Designing a nanobody against an Aspergillus RNase III domain

How does a binder hold on to a surface that is largely at home in water? This site on an RNase III domain-containing protein from Aspergillus spans helices and loops, mixing polar side chains and exposed backbone with scattered hydrophobic groups. A nanobody must make up for the water it displaces through close fit and well-placed hydrogen bonds.

Target sequence: MASLSLLAEKVQTLESHIGYTFNDPKRAMEALVAAGVYMPGLLNRTDGHKDLALVGDAILRTILVLDGYGAGKCRDFTNRILSTKAGNAYITQAGRNLGLDKLVVVSPAQAGMVSDKVMASAVEAIIGAVYMDSNGSIESVRPVLTTLGLDWPA

Starting nanobody: QVQLQESGGGLVQPGGSLRLSCAASGSTISKMRMGWYRQAPGKQREQVATITIDGYTIYADSVKGRFTISRDNAKNTVYLQMNSLKPEDTAVYYCNALRPRRGKPGEQSWGQGTQVTVSS

Here is the predicted structure of the unmutated complex.
Amino acid sequence: MASLSLLAEKVQTLESHIGYTFNDPKRAMEALVAAGVYMPGLLNRTDGHKDLALVGDAILRTILVLDGYGAGKCRDFTNRILSTKAGNAYITQAGRNLGLDKLVVVSPAQAGMVSDKVMASAVEAIIGAVYMDSNGSIESVRPVLTTLGLDWPA
Amino acid sequence: QVQLQESGGGLVQPGGSLRLSCAASGSTISKMRMGWYRQAPGKQREQVATITIDGYTIYADSVKGRFTISRDNAKNTVYLQMNSLKPEDTAVYYCNALRPRRGKPGEQSWGQGTQVTVSS
């Protein structure tokens, strides 16, 4: 059961886990809500975090490509990093390693179980939410990627 | 700004143990994400362990079950207990701190590093 105060507590926990503090916690709330969850009056999106996940997927890949370019790596090396760290299996494990499955809000029919698909989408949505909340700051996203193990290898 | 100083590195035989310390000064670490990274010669720097502000710990697969990160906020210090050391653990180990900021990039600080060498 998701109330406003419970979701606000989850956002504070998320902030502590990822090391980012939201200007607008509604961004984080949207990122934590899977498709199929009905929350009238709180969230305006019908598909939960899926649109934020598209943003997050794009931003993750952009950061990895930018870092590969800045490191002078050939495109083949950068493509290998993309195929692993931006792949759904890797992203899913990153989210579970950080305990994010405990923060994601799923429908009651799921009995609190967060599928691999939902976990990957939630991680991407969190990345997207940080990007949007920071007014497009890639530099705000980088430390979040490091905590998730999704950053460019130094 | 927080200043970080690592210590506890050295030469150890395979199978041995070391405990790294990261002493922080200039700011308290209680509201910071802390971590350990390592870099071997000719290799890229990699995350070894991270401890979140609320105590969640994250480990690289290569060190799970062997390494433990902990923090002692009263001593303003972060530790890395390294057990069952292997030659592959040979690297310079760096302490990292991140202070989150609202709506903008967090403040990152790095130590200067401490050498760990695992050899017969």
């Amino acid at each position: 059961m998701a109330s406003l105060s419970l979701l606000a507590e989850k956002v504070q926990t998320l902030e502590s886990h990822i090391g980012y503090t939201f200007n607008d916690p509604k961004r984080a709330m949207e990122a934590l809500v899977a498709a199929g969850v009905y929350m009238p009056g709180l969230l305006n999106r019908t598909d939960g975090h899926k649109d934020l996940a598209l943003v997050g997927d794009a931003i993750l890949r952009t950061i990895l490509v930018l870092d590969g370019y800045g490191a002078g790596k050939c495109r083949d090396f950068t493509n290998r990093i993309l195929s692993t760290k931006a792949g759904n299996a890797y992203i899913t494990q990153a989210g579970r390693n950080l305990g994010l499955d405990k923060l994601v809000v799923v429908s009651p029919a799921q009995a609190g179980m967060v599928s691999d698909k939902v976990m990957a989408s939630a991680v991407e949505a969190i990345i997207g939410a940080v990007y949007m909340d920071s007014n497009g700051s890639i530099e705000s996203v980088r430390p979040v990627l490091t905590t998730l193990g999704l950053d460019w290898p130094a | 700004q927080v200043q970080l100083q690592e210590s506890g590195g050295g030469l150890v035989q395979p199978g041995g143990s070391l405990r790294l310390s990261c002493a922080a000064s200039g700011s308290t670490i209680s509201k910071m994400r802390m971590g350990w990274y390592r870099q071997a010669p000719g290799k890229q720097r990699e995350q070894v362990a991270t401890i979140t502000i609320d105590g969640y710990t994250i480990y690289a697969d290569s060190v799970k079950g062997r390494f433990t990160i902990s923090r002692d906020n009263a001593k303003n210090t972060v530790y890395l207990q390294m057990n069952s050391l292997k030659p592959e653990d040979t690297a310079v180990y760096y302490c990292n701190a991140l202070r989150p900021r609202r709506g903008k990039p967090g403040e990152q600080s790095w130590g200067q590093g401490t050498q760990v060498t695992v050899s017969s």

None of these binders has been made or tested, and all structures and binding effects are computed. Numbering is sequential along each chain and follows no antibody scheme. Each step makes a replacement in the current lead, the best design so far, and is compared with it.

1. What does R to Q at position 102, in CDR3, do? Predicted binding is much weaker. The binder's R102 lies against target T21 and N23 and hydrogen-bonds to the backbone of F22. Glutamine yields no reliable model of the complex, so arginine's reach or charge may matter at this loop.

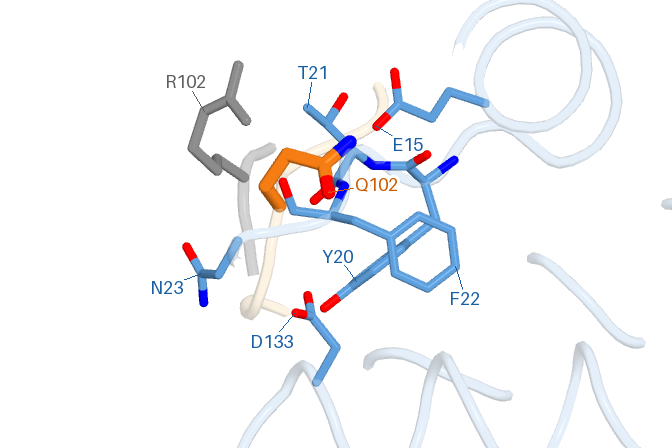
R to Q at position 102, overlaid on the earlier pose near target T21, F22 and N23, with the old side chain gray, the new one orange and target residues blue. Each close-up shows one of several predicted models, with close polar atoms joined by dashes; the discussion ignores those that don't recur across predictions.

2. And R to E at position 102? Again, predicted binding is far weaker, with no trustworthy pose. Ordinarily charged glutamate cannot donate arginine's hydrogen bond to target F22. Since neutral glutamine also fares badly, charge reversal is unlikely to be the whole explanation.

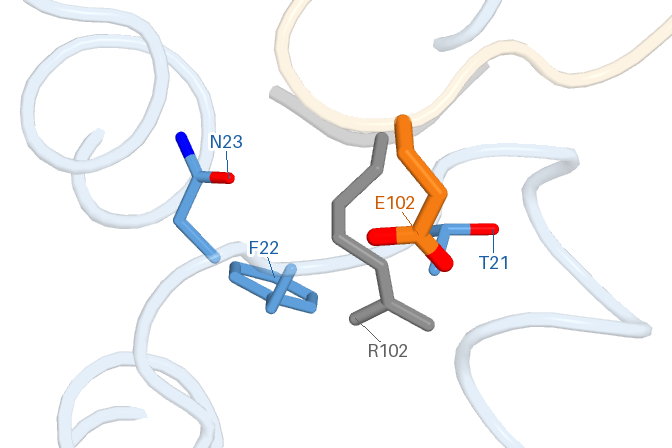
R to E at position 102, overlaid on the earlier pose beside target T21, F22 and N23.

3. How does T to L at position 52, in CDR2, fare? It makes predicted binding much weaker. The binder's T52 rests on target H17, whereas the leucine variant has no dependable placement. The larger, nonpolar side chain may crowd this spot.

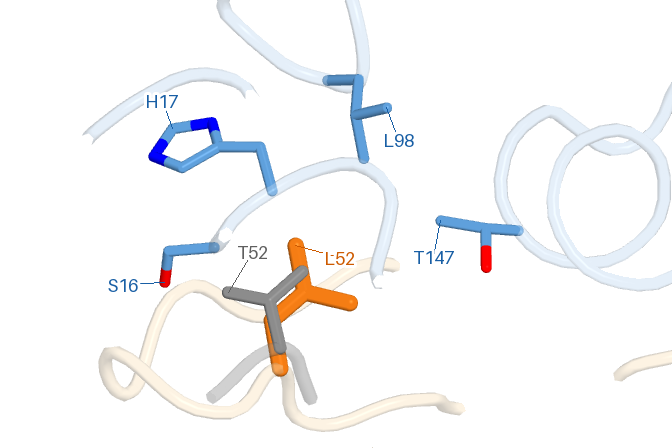
T to L at position 52, with target S16, H17, L98 and T147.

4. What follows from R to P at position 33, in CDR1? Predicted binding weakens sharply. Arginine touches target T147 and hydrogen-bonds to it and to the P143 backbone; proline only grazes target S16 and G19. Binder I58 reaches target N97 and binder Q108 reaches target P143, but binder D54 loses its hold on target S16 and H17. Proline probably fills the space poorly and may distort the backbone.

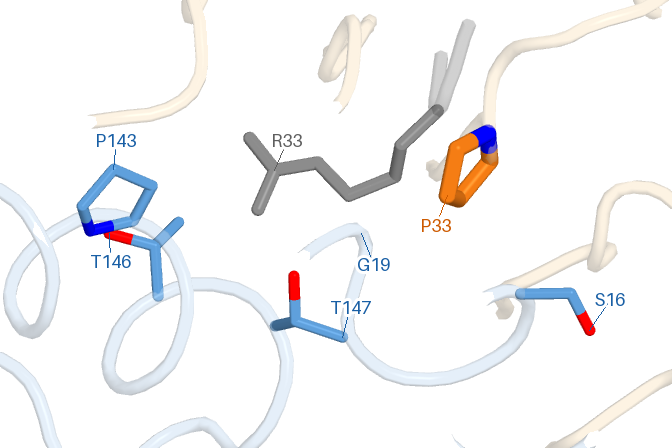
R to P at position 33, with target S16, G19, P143 and T147.

5. What about L to W at position 98, in CDR3? Predicted binding is far weaker. The binder's leucine sits against target P143, a natural nonpolar pairing. Tryptophan leaves the pose uncertain, perhaps because its rings need too much room.

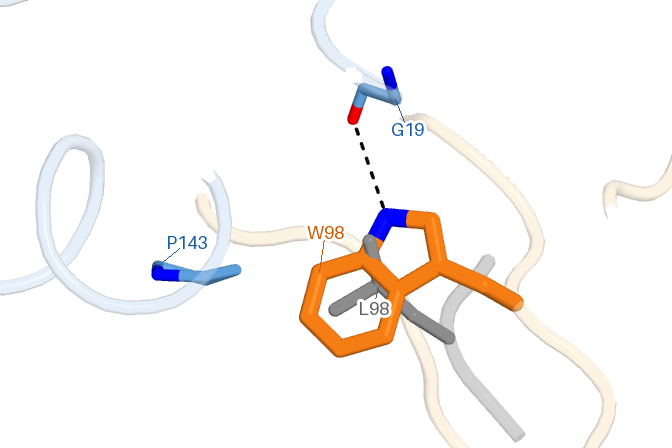
L to W at position 98, with target G19 and P143.

6. What happens with G to S at position 103, in CDR3? The result is much weaker predicted binding, without a credible pose. The binder's G103 makes a backbone-to-backbone hydrogen bond with target T21. That close approach may require glycine's small size or unusual backbone angles.

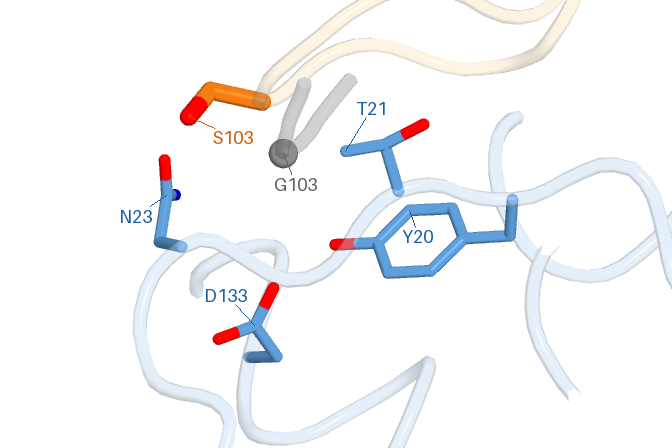
G to S at position 103, overlaid on the earlier pose near target Y20, T21 and N23.

7. How does R to D at position 101, in CDR3, turn out? Predicted binding is much weaker, and the complex cannot be placed reliably. The binder's R101 only brushes target Y20 and T21, so lost contacts explain little. A short, negatively charged side chain might unsettle the loop.

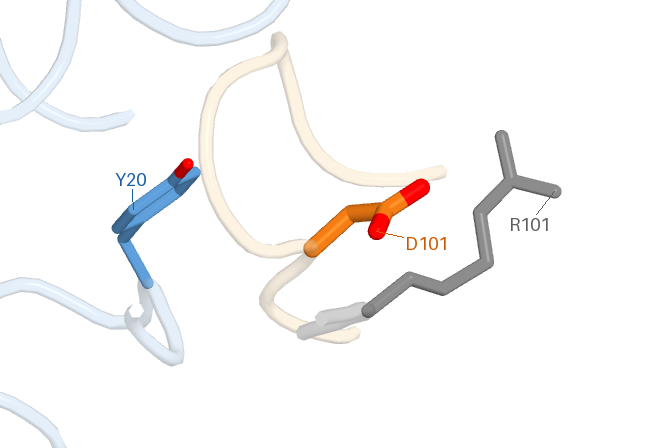
R to D at position 101, overlaid on the earlier pose beside target Y20.

8. What comes of Q to R at position 108, in CDR3? Predicted binding becomes far weaker, again with an uncertain pose. The binder's Q108 hardly meets target P143, and that contact does not explain the loss. Added length or positive charge may be unwelcome here.

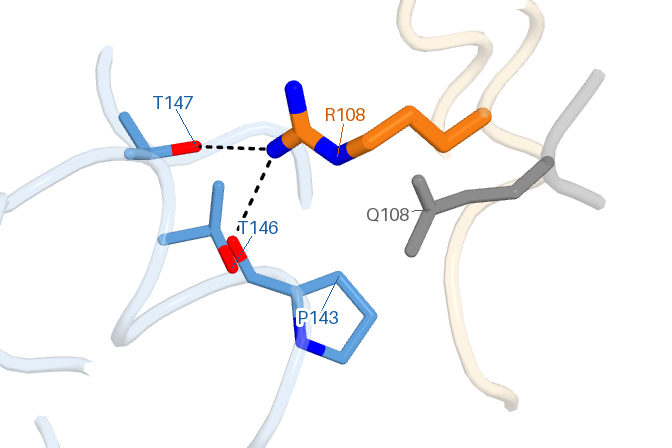
Q to R at position 108, with target P143, T146 and T147.

9. And G to A at position 103? This too gives much weaker predicted binding. No reliable pose shows whether the backbone bond to target T21 survives. Alanine adds just a methyl group, so together with serine it suggests that this position needs glycine.

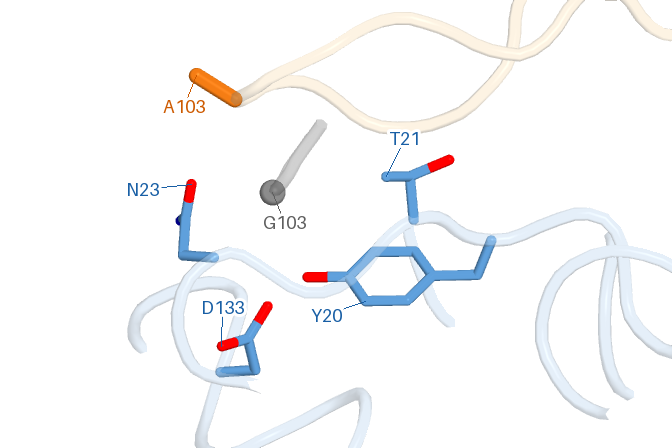
G to A at position 103, overlaid on the earlier pose near target Y20, T21 and N23.

10. What does I to V at position 58, in CDR2, do? Predicted binding is stronger, and this variant becomes the current lead. Isoleucine contacts target L98; valine contacts both L98 and N97. The binder's framework residues Y37 and Q47 gain hydrogen bonds to the backbone of target T146 and T147, respectively, while binder R33 loses its bond to target P143. These distant changes suggest that the nanobody settles a little differently.

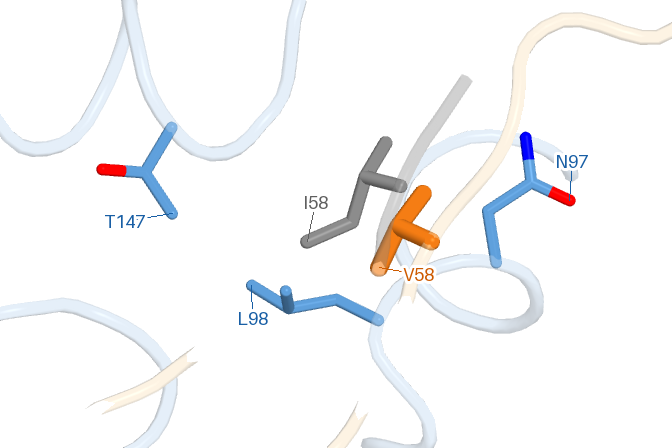
I to V at position 58, with target N97, L98 and T147.

11. How does L to R at position 98 fare? Predicted binding is far weaker, with no dependable pose. In the current lead, the binder's leucine touches target G19 and P143. Arginine would put a long, charged group there, and like tryptophan it may simply be too large.

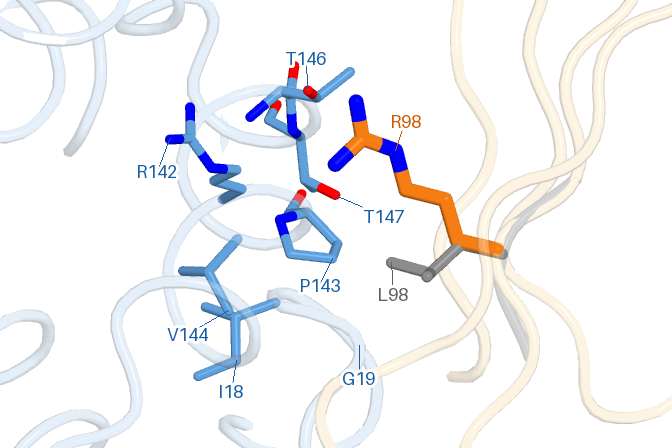
L to R at position 98, overlaid on the earlier pose near target G19, R142 and P143.

12. What about R to L at position 33? Predicted binding is much stronger, and the replacement joins valine 58 in the current lead. Leucine gives up arginine's hydrogen bond to target T147 but nestles against H17, I18, G19 and T147. Binder R101 also gains a backbone-to-backbone hydrogen bond with target T21. Leucine seems to fill a space that proline barely reaches, without the cost of burying a charge.

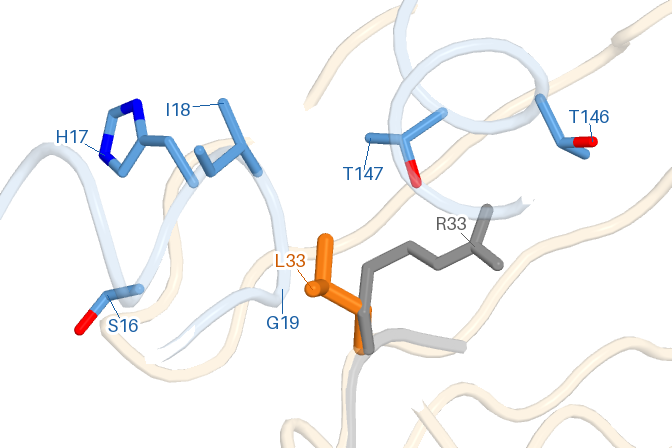
R to L at position 33, with target H17, I18, G19 and T147.

13. What follows from V to H at position 58? Predicted binding is about the same, so valine stays. Histidine keeps contact with target N97 and hydrogen-bonds to it, but leaves target L98. Binder D54 gains a hydrogen bond to target S16, and binder W110 meets target T146. The gains may just offset the lost hydrophobic contact.

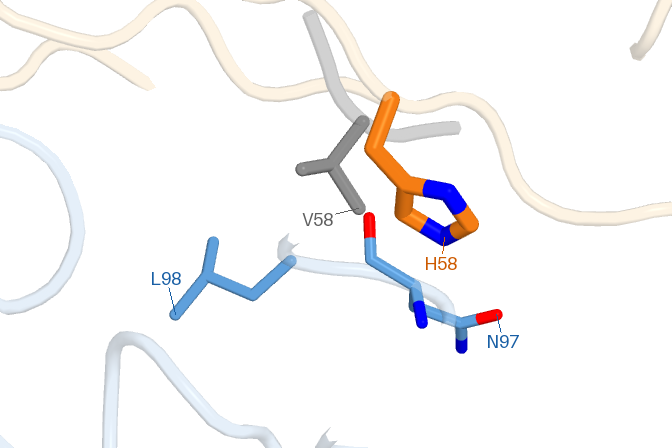
V to H at position 58, with target N97 and L98.

14. What happens with D to V at position 54, in CDR2? It leaves predicted binding much weaker. Aspartate touches target S16 and hydrogen-bonds to H17, while valine merely leans on H17. Binder L33 also loses target H17, and framework Q39 and Q44 lose their links to target A154 and P153, respectively. The polar bond probably helps position the whole binder.

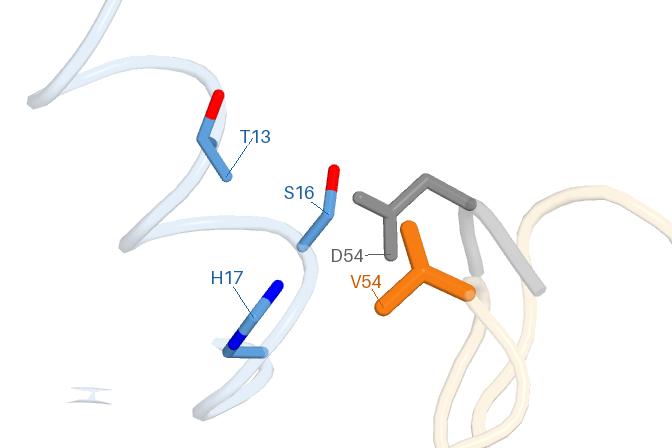
D to V at position 54, with target T13, S16 and H17.

15. And R to Q at position 101? Predicted binding is essentially unchanged, and arginine stays. Both residues bond to the target's T21 backbone through their own backbone. Positive charge thus looks dispensable, and the earlier result may reflect aspartate's own charge or shape, though it comes from a different lead.

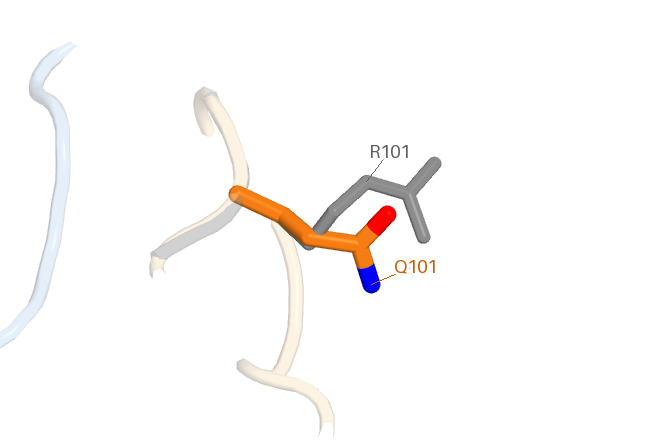
R to Q at position 101, with no target residue close enough to be drawn.

16. What does K to R at position 104, in CDR3, do? Predicted binding holds about level, so lysine is kept. Both positively charged side chains only skim target Y20 and S140, which may explain the tolerance. Binder W110 gains contact with target T146, while binder L33 loses target H17.

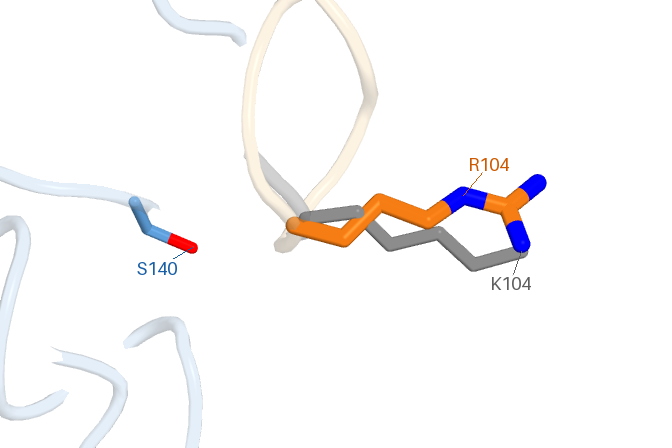
K to R at position 104, with target S140.

17. How does Q to I at position 108 turn out? Predicted binding changes little, and glutamine remains. Glutamine grazes target P143 and T146, whereas isoleucine packs against P143. That gain may be cancelled elsewhere: binder L33 loses target H17, Y37 loses its packing on target T146, and Q47 loses its bond to target T147.

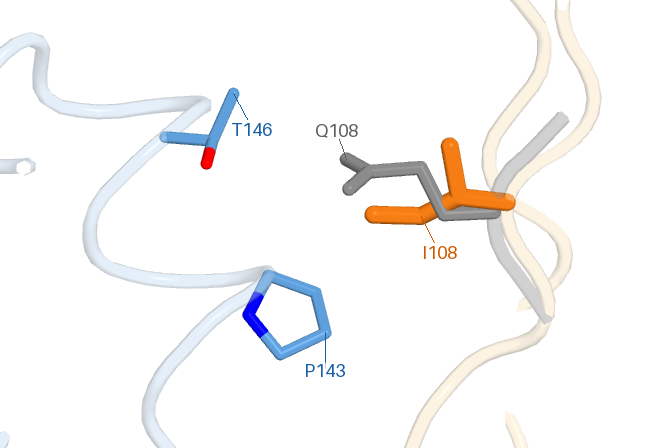
Q to I at position 108, with target P143 and T146.

The best design overall carries I to V at position 58 and R to L at position 33. Its interface is modelled with confidence, and its predicted binding is far stronger than the starting nanobody's.

Final nanobody: QVQLQESGGGLVQPGGSLRLSCAASGSTISKMLMGWYRQAPGKQREQVATITIDGYTVYADSVKGRFTISRDNAKNTVYLQMNSLKPEDTAVYYCNALRPRRGKPGEQSWGQGTQVTVSS

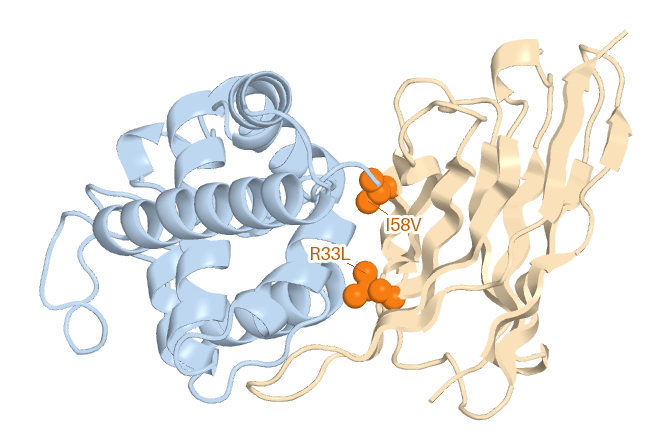
The final complex, with the target pale blue, the binder pale orange and the side chains that differ from the start as orange spheres.

So what does this target want from a binder? The predictions favor medium-sized hydrophobic side chains in two places: leucine at binder position 33, against target H17, I18, G19 and T147, and leucine at binder position 98, against target G19 and P143. In CDR2, they favor small T52 and hydrogen-bonding D54 beside target H17, with valine or histidine at position 58 reaching target N97.

Along the target loop from T21 to N23, they favor the binder's long R102 and flexible G103, with backbone bonds from positions 101 and 103. Binder Y56 and framework Y37, Q39, Q44, R45 and Q47 also contribute contacts, though no step varies them. Binder positions 101, 104 and 108 allow some latitude.

The predictions argue against proline at binder position 33, leucine at 52, valine at 54, tryptophan or arginine at 98, aspartate at 101, glutamine or glutamate at 102, even a small side chain at 103, and arginine at 108.